The site on PurS, a phosphoribosylformylglycinamidine synthase subunit from Thermoprotei, posed a problem of mixed chemistry. Nonpolar side chains on its helices and loops lay among charged ones, so a binder had to cover greasy surface while leaving the charges either partnered or in water.

The target sequence was: MIYKVEFLITNKEGIRDPEGETVKKFIVDKVTNKVEDVRAGKYIVVNVNVSNKEDAENIAKLLLEKTRLYNPVIHKVEVRVKETENCHN

The starting design, a helical minibinder of 88 residues, was: SLEEQIENTIREFEEFIKNYRESEEGDEAIAQFLTDIFTKTLNGEDIDSMLTEEAFLRFFLRNPAVVSEGMDLIMMLYVLLEKLAANQ

All structures and binding outcomes here were computed rather than measured. Each mutant carried one replacement in the parent, meaning the best design up to that point.

The first mutant, p.Val67Asp, changed a valine in binder helix 5 that only grazed the target's Glu19. It was expected to weaken the complex, and the parent was kept. No reliable pose emerged, so repulsion between the new carboxylate and Glu19 was only a plausible guess.

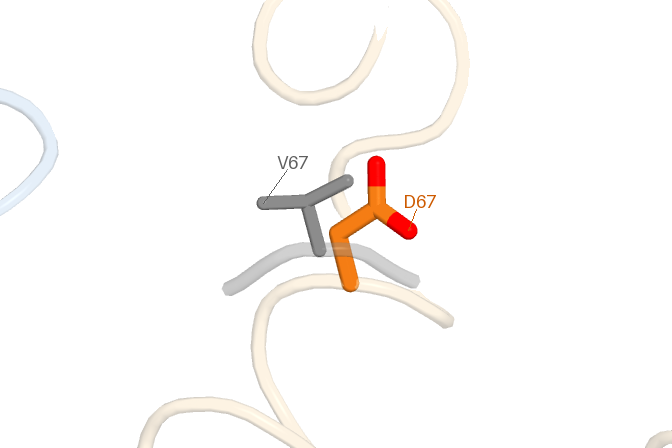
The site of p.Val67Asp, with the old side chain gray and the new one orange; target residues, blue in close-ups, were too distant to draw here. Throughout, dashed lines are the polar contacts of just the one model drawn; the text goes by what most predictions agree on, which may be fewer bonds.

Further along helix 5, p.Met76Ala cut back a methionine that rested on the target's Val73. According to the prediction, this made the binder better at holding the target, and the mutant became the parent. Ala76 still touched Val73, and the binder's Leu80 now reached it too. The long methionine may have been keeping the helix from settling against this target loop.

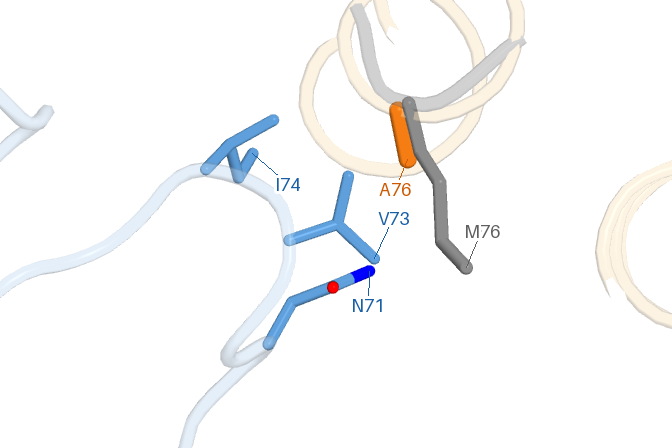
The p.Met76Ala replacement beside target Asn71, Val73 and Ile74.

Next, p.Leu80Val shortened that same helix 5 leucine lying against target Val73. With valine swapped in, the design ended up a weaker binder in the model and was dropped. Val80 made no lasting contact with the target, presumably because a side chain one carbon shorter could not span the gap.

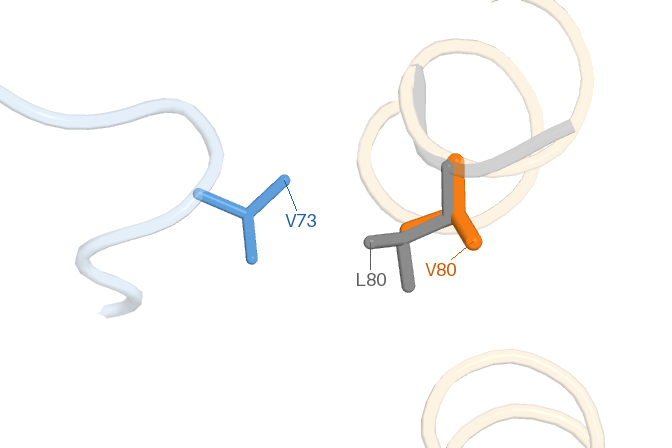
The p.Leu80Val replacement with target Val73.

In binder helix 3, p.Leu51Trp enlarged a leucine that lay against the target's Pro18. The computed verdict was essentially unchanged binding, so leucine stayed. The tryptophan touched target Arg16, Pro18 and Glu21, hydrogen-bonded to Glu21, and made a backbone hydrogen bond with Thr22. These additions may only have repaid the cost of taking polar groups out of water.

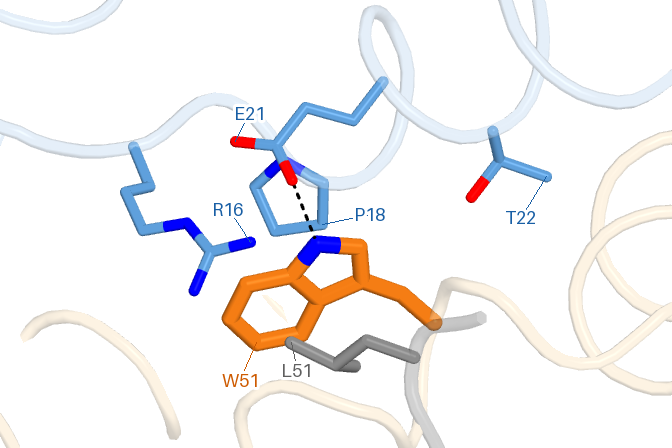
The p.Leu51Trp replacement among target Arg16, Pro18, Glu21 and Thr22.

The replacement p.Phe60Met, in binder helix 4, removed an aromatic ring that leaned on the target's Glu19. Predicted engagement of the target intensified, and this mutant became the parent. Met60 kept the Glu19 contact and also reached target Thr22. A flexible, uncharged chain probably fitted this partly polar surface more comfortably than a rigid ring.

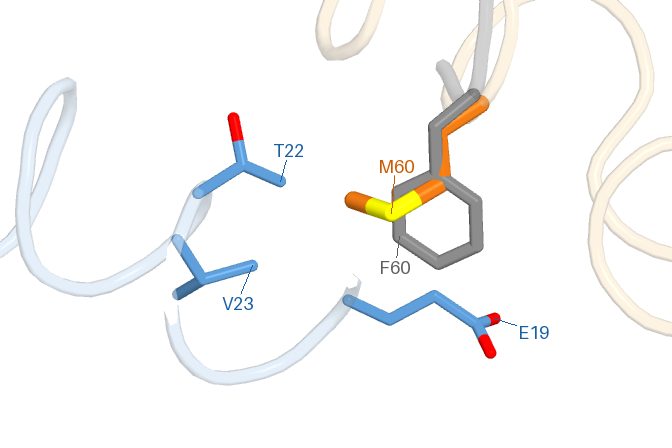
The p.Phe60Met replacement facing target Glu19, Thr22 and Val23.

In a binder loop, p.Ile47His replaced an isoleucine with no persistent target contact. On evaluation, the mutant was predicted to bind more weakly than the parent and was set aside. The histidine made no steady contact either, so the interface did not explain the loss.

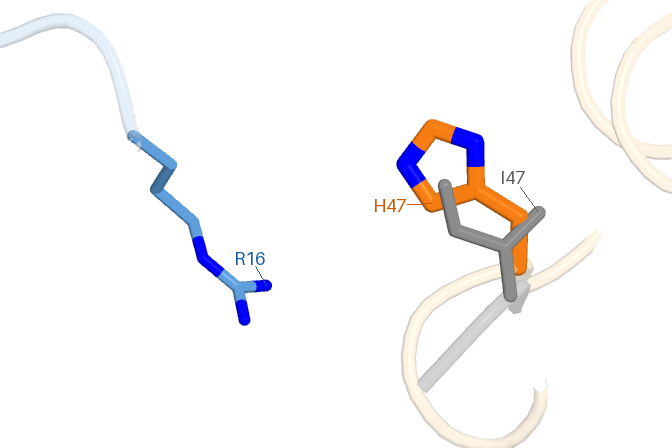
The p.Ile47His replacement near target Arg16.

In binder helix 1, p.Gln5Arg put a positive charge where glutamine just brushed the target's Val73. The replacement was expected to weaken the complex greatly and was not kept. The mutant could not be placed on the target with confidence, and so faint an original contact offered little explanation.

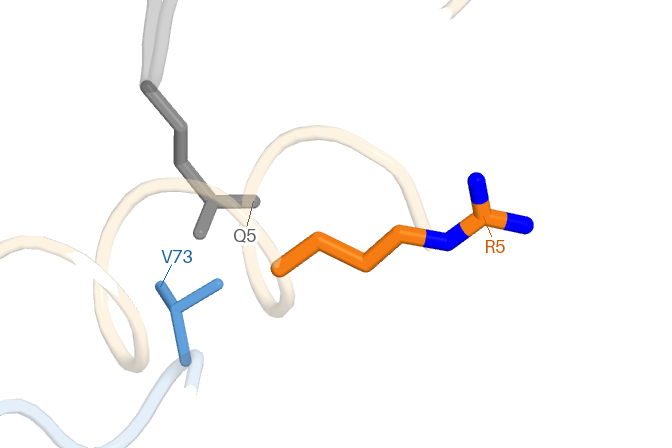
The p.Gln5Arg mutant laid onto the earlier design's pose, with target Val73.

The replacement p.Asp72Leu changed a helix 5 aspartate that sat near the like charge of target Glu19. The aspartate also formed a salt bridge with target Lys42, lay against Ile74 and His75, and hydrogen-bonded to His75. By the prediction, leucine made the binder far worse at holding the target, and aspartate stayed. No dependable pose was found. Leucine could supply neither the salt bridge nor the hydrogen bond, which likely outweighed any relief from repulsion.

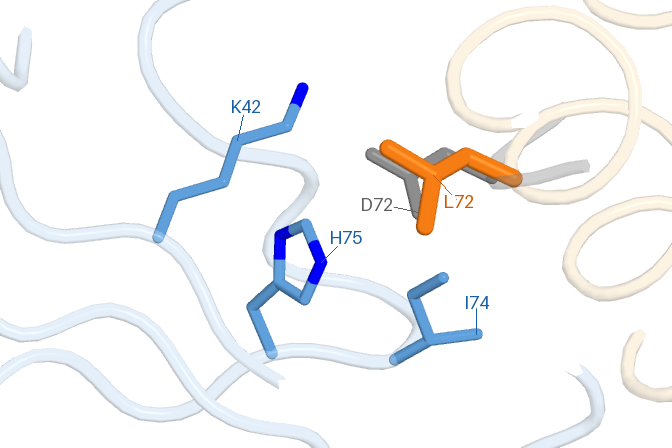
The p.Asp72Leu replacement with target Lys42, Ile74 and His75.

In helix 4, p.Glu54Tyr replaced a glutamate lying against the target's Phe26. With tyrosine in place, the design ended up a far weaker predicted binder and was discarded. Tyr54 found no stable contact, and the pose shifted. Binder Ala55 now met target Thr22, binder Phe56 traded target Pro18 for Phe26, and binder Arg58 paired with target Glu19, while binder Leu57 lost target Phe26 and Ile27. The new contacts apparently could not make up for the original nonpolar packing.

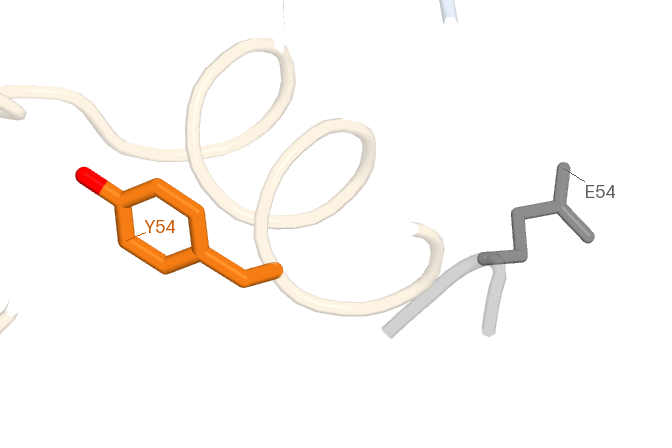
The site of p.Glu54Tyr, with the old binder laid onto the new pose and no target residue close enough to draw.

Back in helix 5, p.Val79Asn put an amide in place of a valine that touched the target's Ile15 and Val73. The modelled verdict was reduced binding, and the parent stood. Asn79 kept Ile15 but lost Val73, suggesting that a polar group suited these aliphatic neighbours poorly.

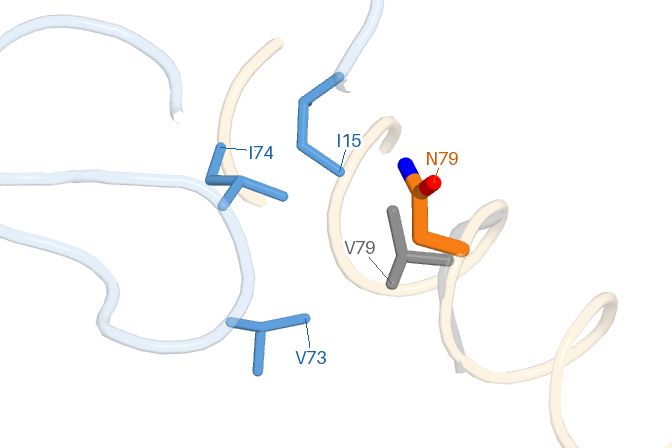
The p.Val79Asn replacement beside target Ile15, Val73 and Ile74.

At the same position, p.Val79Tyr offered target Ile15 and Val73 a large ring instead of the valine. Computed engagement waned, and valine was again retained. Tyr79 touched both residues, so merely keeping the contacts was not enough. Together, the two mutants suggested a preference for something both compact and nonpolar.

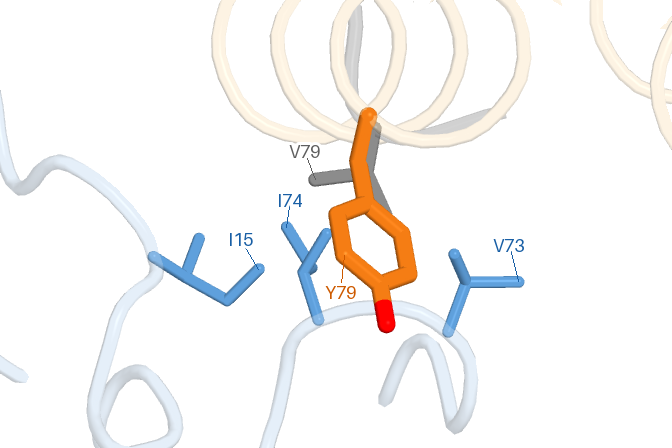
The p.Val79Tyr replacement beside target Ile15, Val73 and Ile74.

In helix 3, p.Thr52Arg lengthened a residue that only skimmed the target's Lys25 and Phe26. When evaluated, this mutant was predicted to bind about as strongly as the parent and was not adopted. Arg52 touched the same residues just as lightly, perhaps leaving its charge out in solvent.

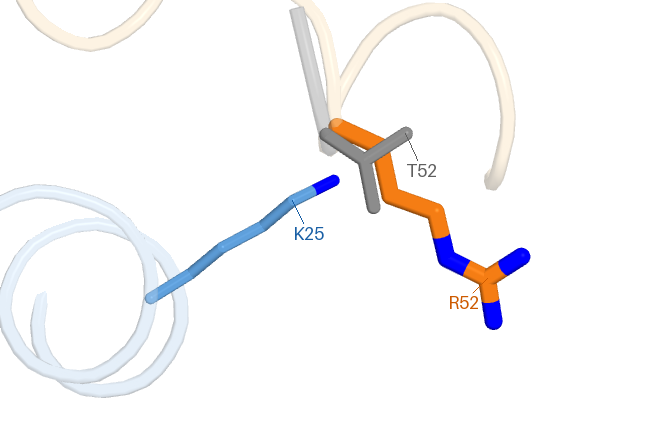
The p.Thr52Arg replacement near target Lys25.

The replacement p.Leu57Phe enlarged a helix 4 leucine seated on the target's Phe26 and Ile27. It was expected to strengthen the complex, and the mutant became the parent. Phe57 held both contacts and added target Thr22, while the binder's Met60 lost its packing against that threonine. The broader ring probably covered this largely nonpolar helix face more fully.

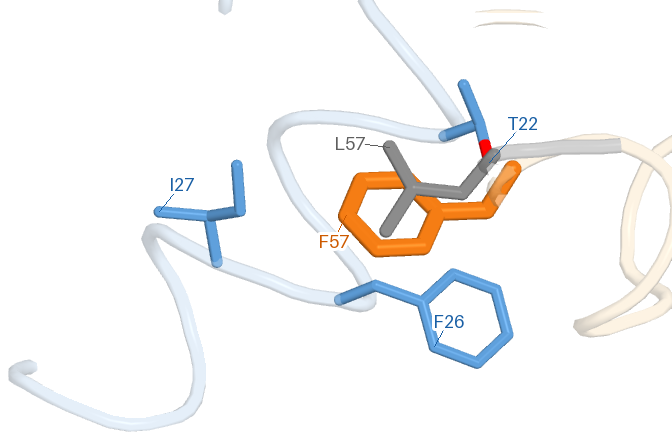
The p.Leu57Phe replacement against target Thr22, Phe26 and Ile27.

Near the end of helix 5, p.Asn87Gln added a methylene to a residue with no regular target contact. According to the prediction, the binder was no better or worse at holding the target, so asparagine stayed. Gln87 also remained free of the target, as suited a neutral result. Elsewhere, binder Leu51 picked up target Arg16 without evident benefit.

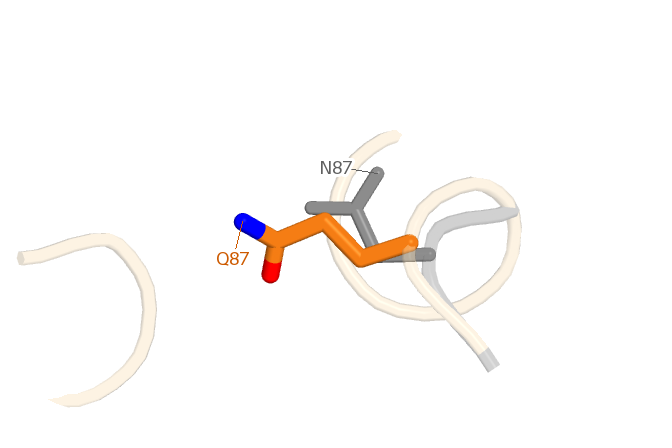
The site of p.Asn87Gln, with no target residue near enough to draw.

In helix 4, p.Met60Lys put a charge in place of the methionine, which by now only brushed target Glu19, Thr22 and Val23. The swap left a far weaker binder in the calculation and was rejected. Lys60 lay against Glu19 and Thr22 but formed no salt bridge. Binder Thr52 gained contact with target Lys25, while binder Phe56 lost target Pro18 and Thr22. An unpaired charge and the disturbed packing beside it were the likely costs.

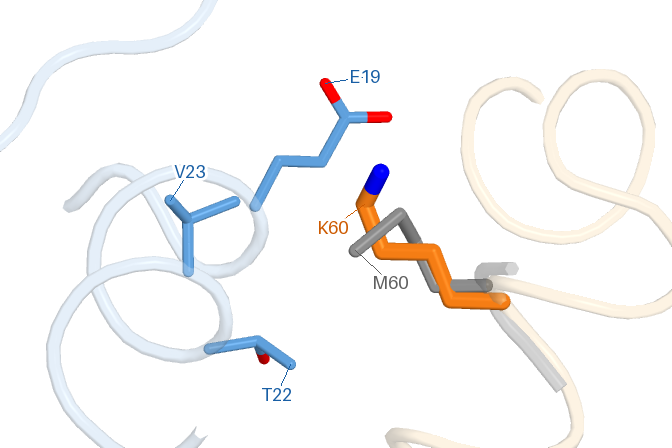
The p.Met60Lys replacement facing target Glu19, Thr22 and Val23.

The replacement p.Ser68Tyr changed a helix 5 serine that hydrogen-bonded to the target's Glu19 and Lys42. Predicted engagement fell sharply, and serine was kept. Tyr68 lay against target Glu19, Ala40 and Gly41 without those hydrogen bonds, and binder Met60 settled onto target Thr22 and Val23. The ring presumably carried its hydroxyl too far out to do the serine's job, and extra packing did not compensate.

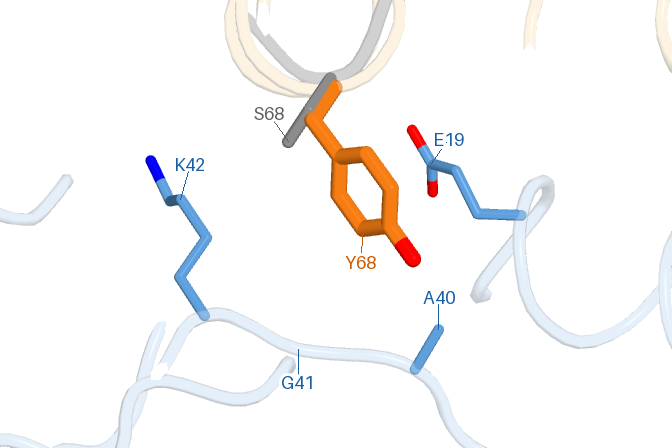
The p.Ser68Tyr replacement with target Glu19, Ala40, Gly41 and Lys42.

Also in helix 5, p.Met75Ser shortened a methionine that spanned the target's Pro18 and Ile74. The computed verdict was about the same binding, and the parent was retained. Ser75 kept only Ile74, while binder Leu51 gained target Arg16. Other binder side chains may have covered Pro18 well enough to make the methionine's reach dispensable.

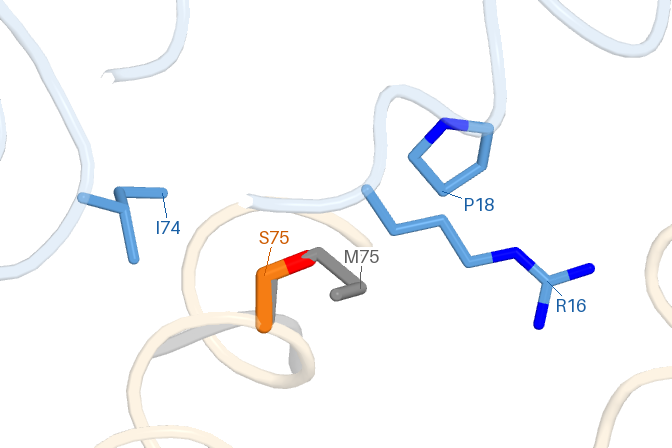
The p.Met75Ser replacement near target Arg16, Pro18 and Ile74.

The best design overall carried p.Met76Ala, p.Phe60Met and p.Leu57Phe. It was predicted to bind far better than the starting design, with a confidently modelled interface.

Its sequence was: SLEEQIENTIREFEEFIKNYRESEEGDEAIAQFLTDIFTKTLNGEDIDSMLTEEAFFRFMLRNPAVVSEGMDLIMALYVLLEKLAANQ

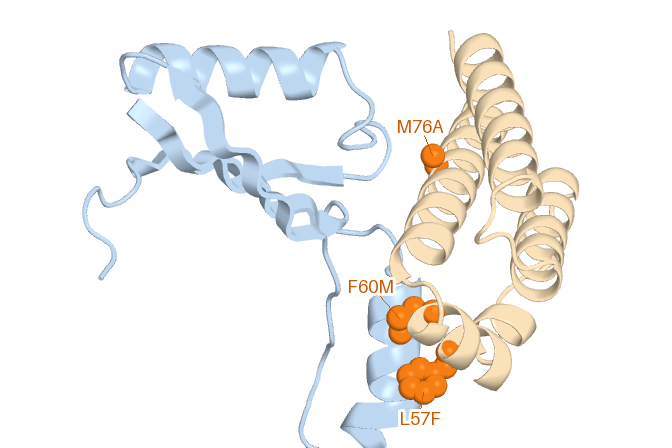
The whole final complex, with the target pale blue, the binder pale orange and the side chains that differ from the start as orange spheres.

The predictions favored a binder with precise polar contacts flanked by well-fitted nonpolar ones. The polar part needed a small hydrogen-bonding residue at binder position 68, where serine met target Glu19 and Lys42, and a carboxylate at 72, where aspartate met target Lys42 and His75. Against the target helix, the predictions favored the binder's aromatic Phe57 lying on target Thr22, Phe26 and Ile27, with flexible, neutral binder Met60 nearby, binder Phe56 kept on target Pro18 and Thr22, and binder Glu54 left beside target Phe26. Around target Val73, the preferred binder side chains were nonpolar and graded in size: small at 76, compact at 79 and of leucine's length at 80. Binder Asp48 also paired with target Arg16, though its worth was never tested.

Binder positions 51, 52, 75 and 87 tolerated the replacements tried, without predicted gain. The models disfavored removing the charge at 72, placing tyrosine at 54, 68 or 79, making 79 polar, shortening 80 or putting lysine at 60. For less clear reasons, they also disfavored arginine at 5, histidine at 47 and aspartate at 67, so a position with little target contact was not necessarily free to change.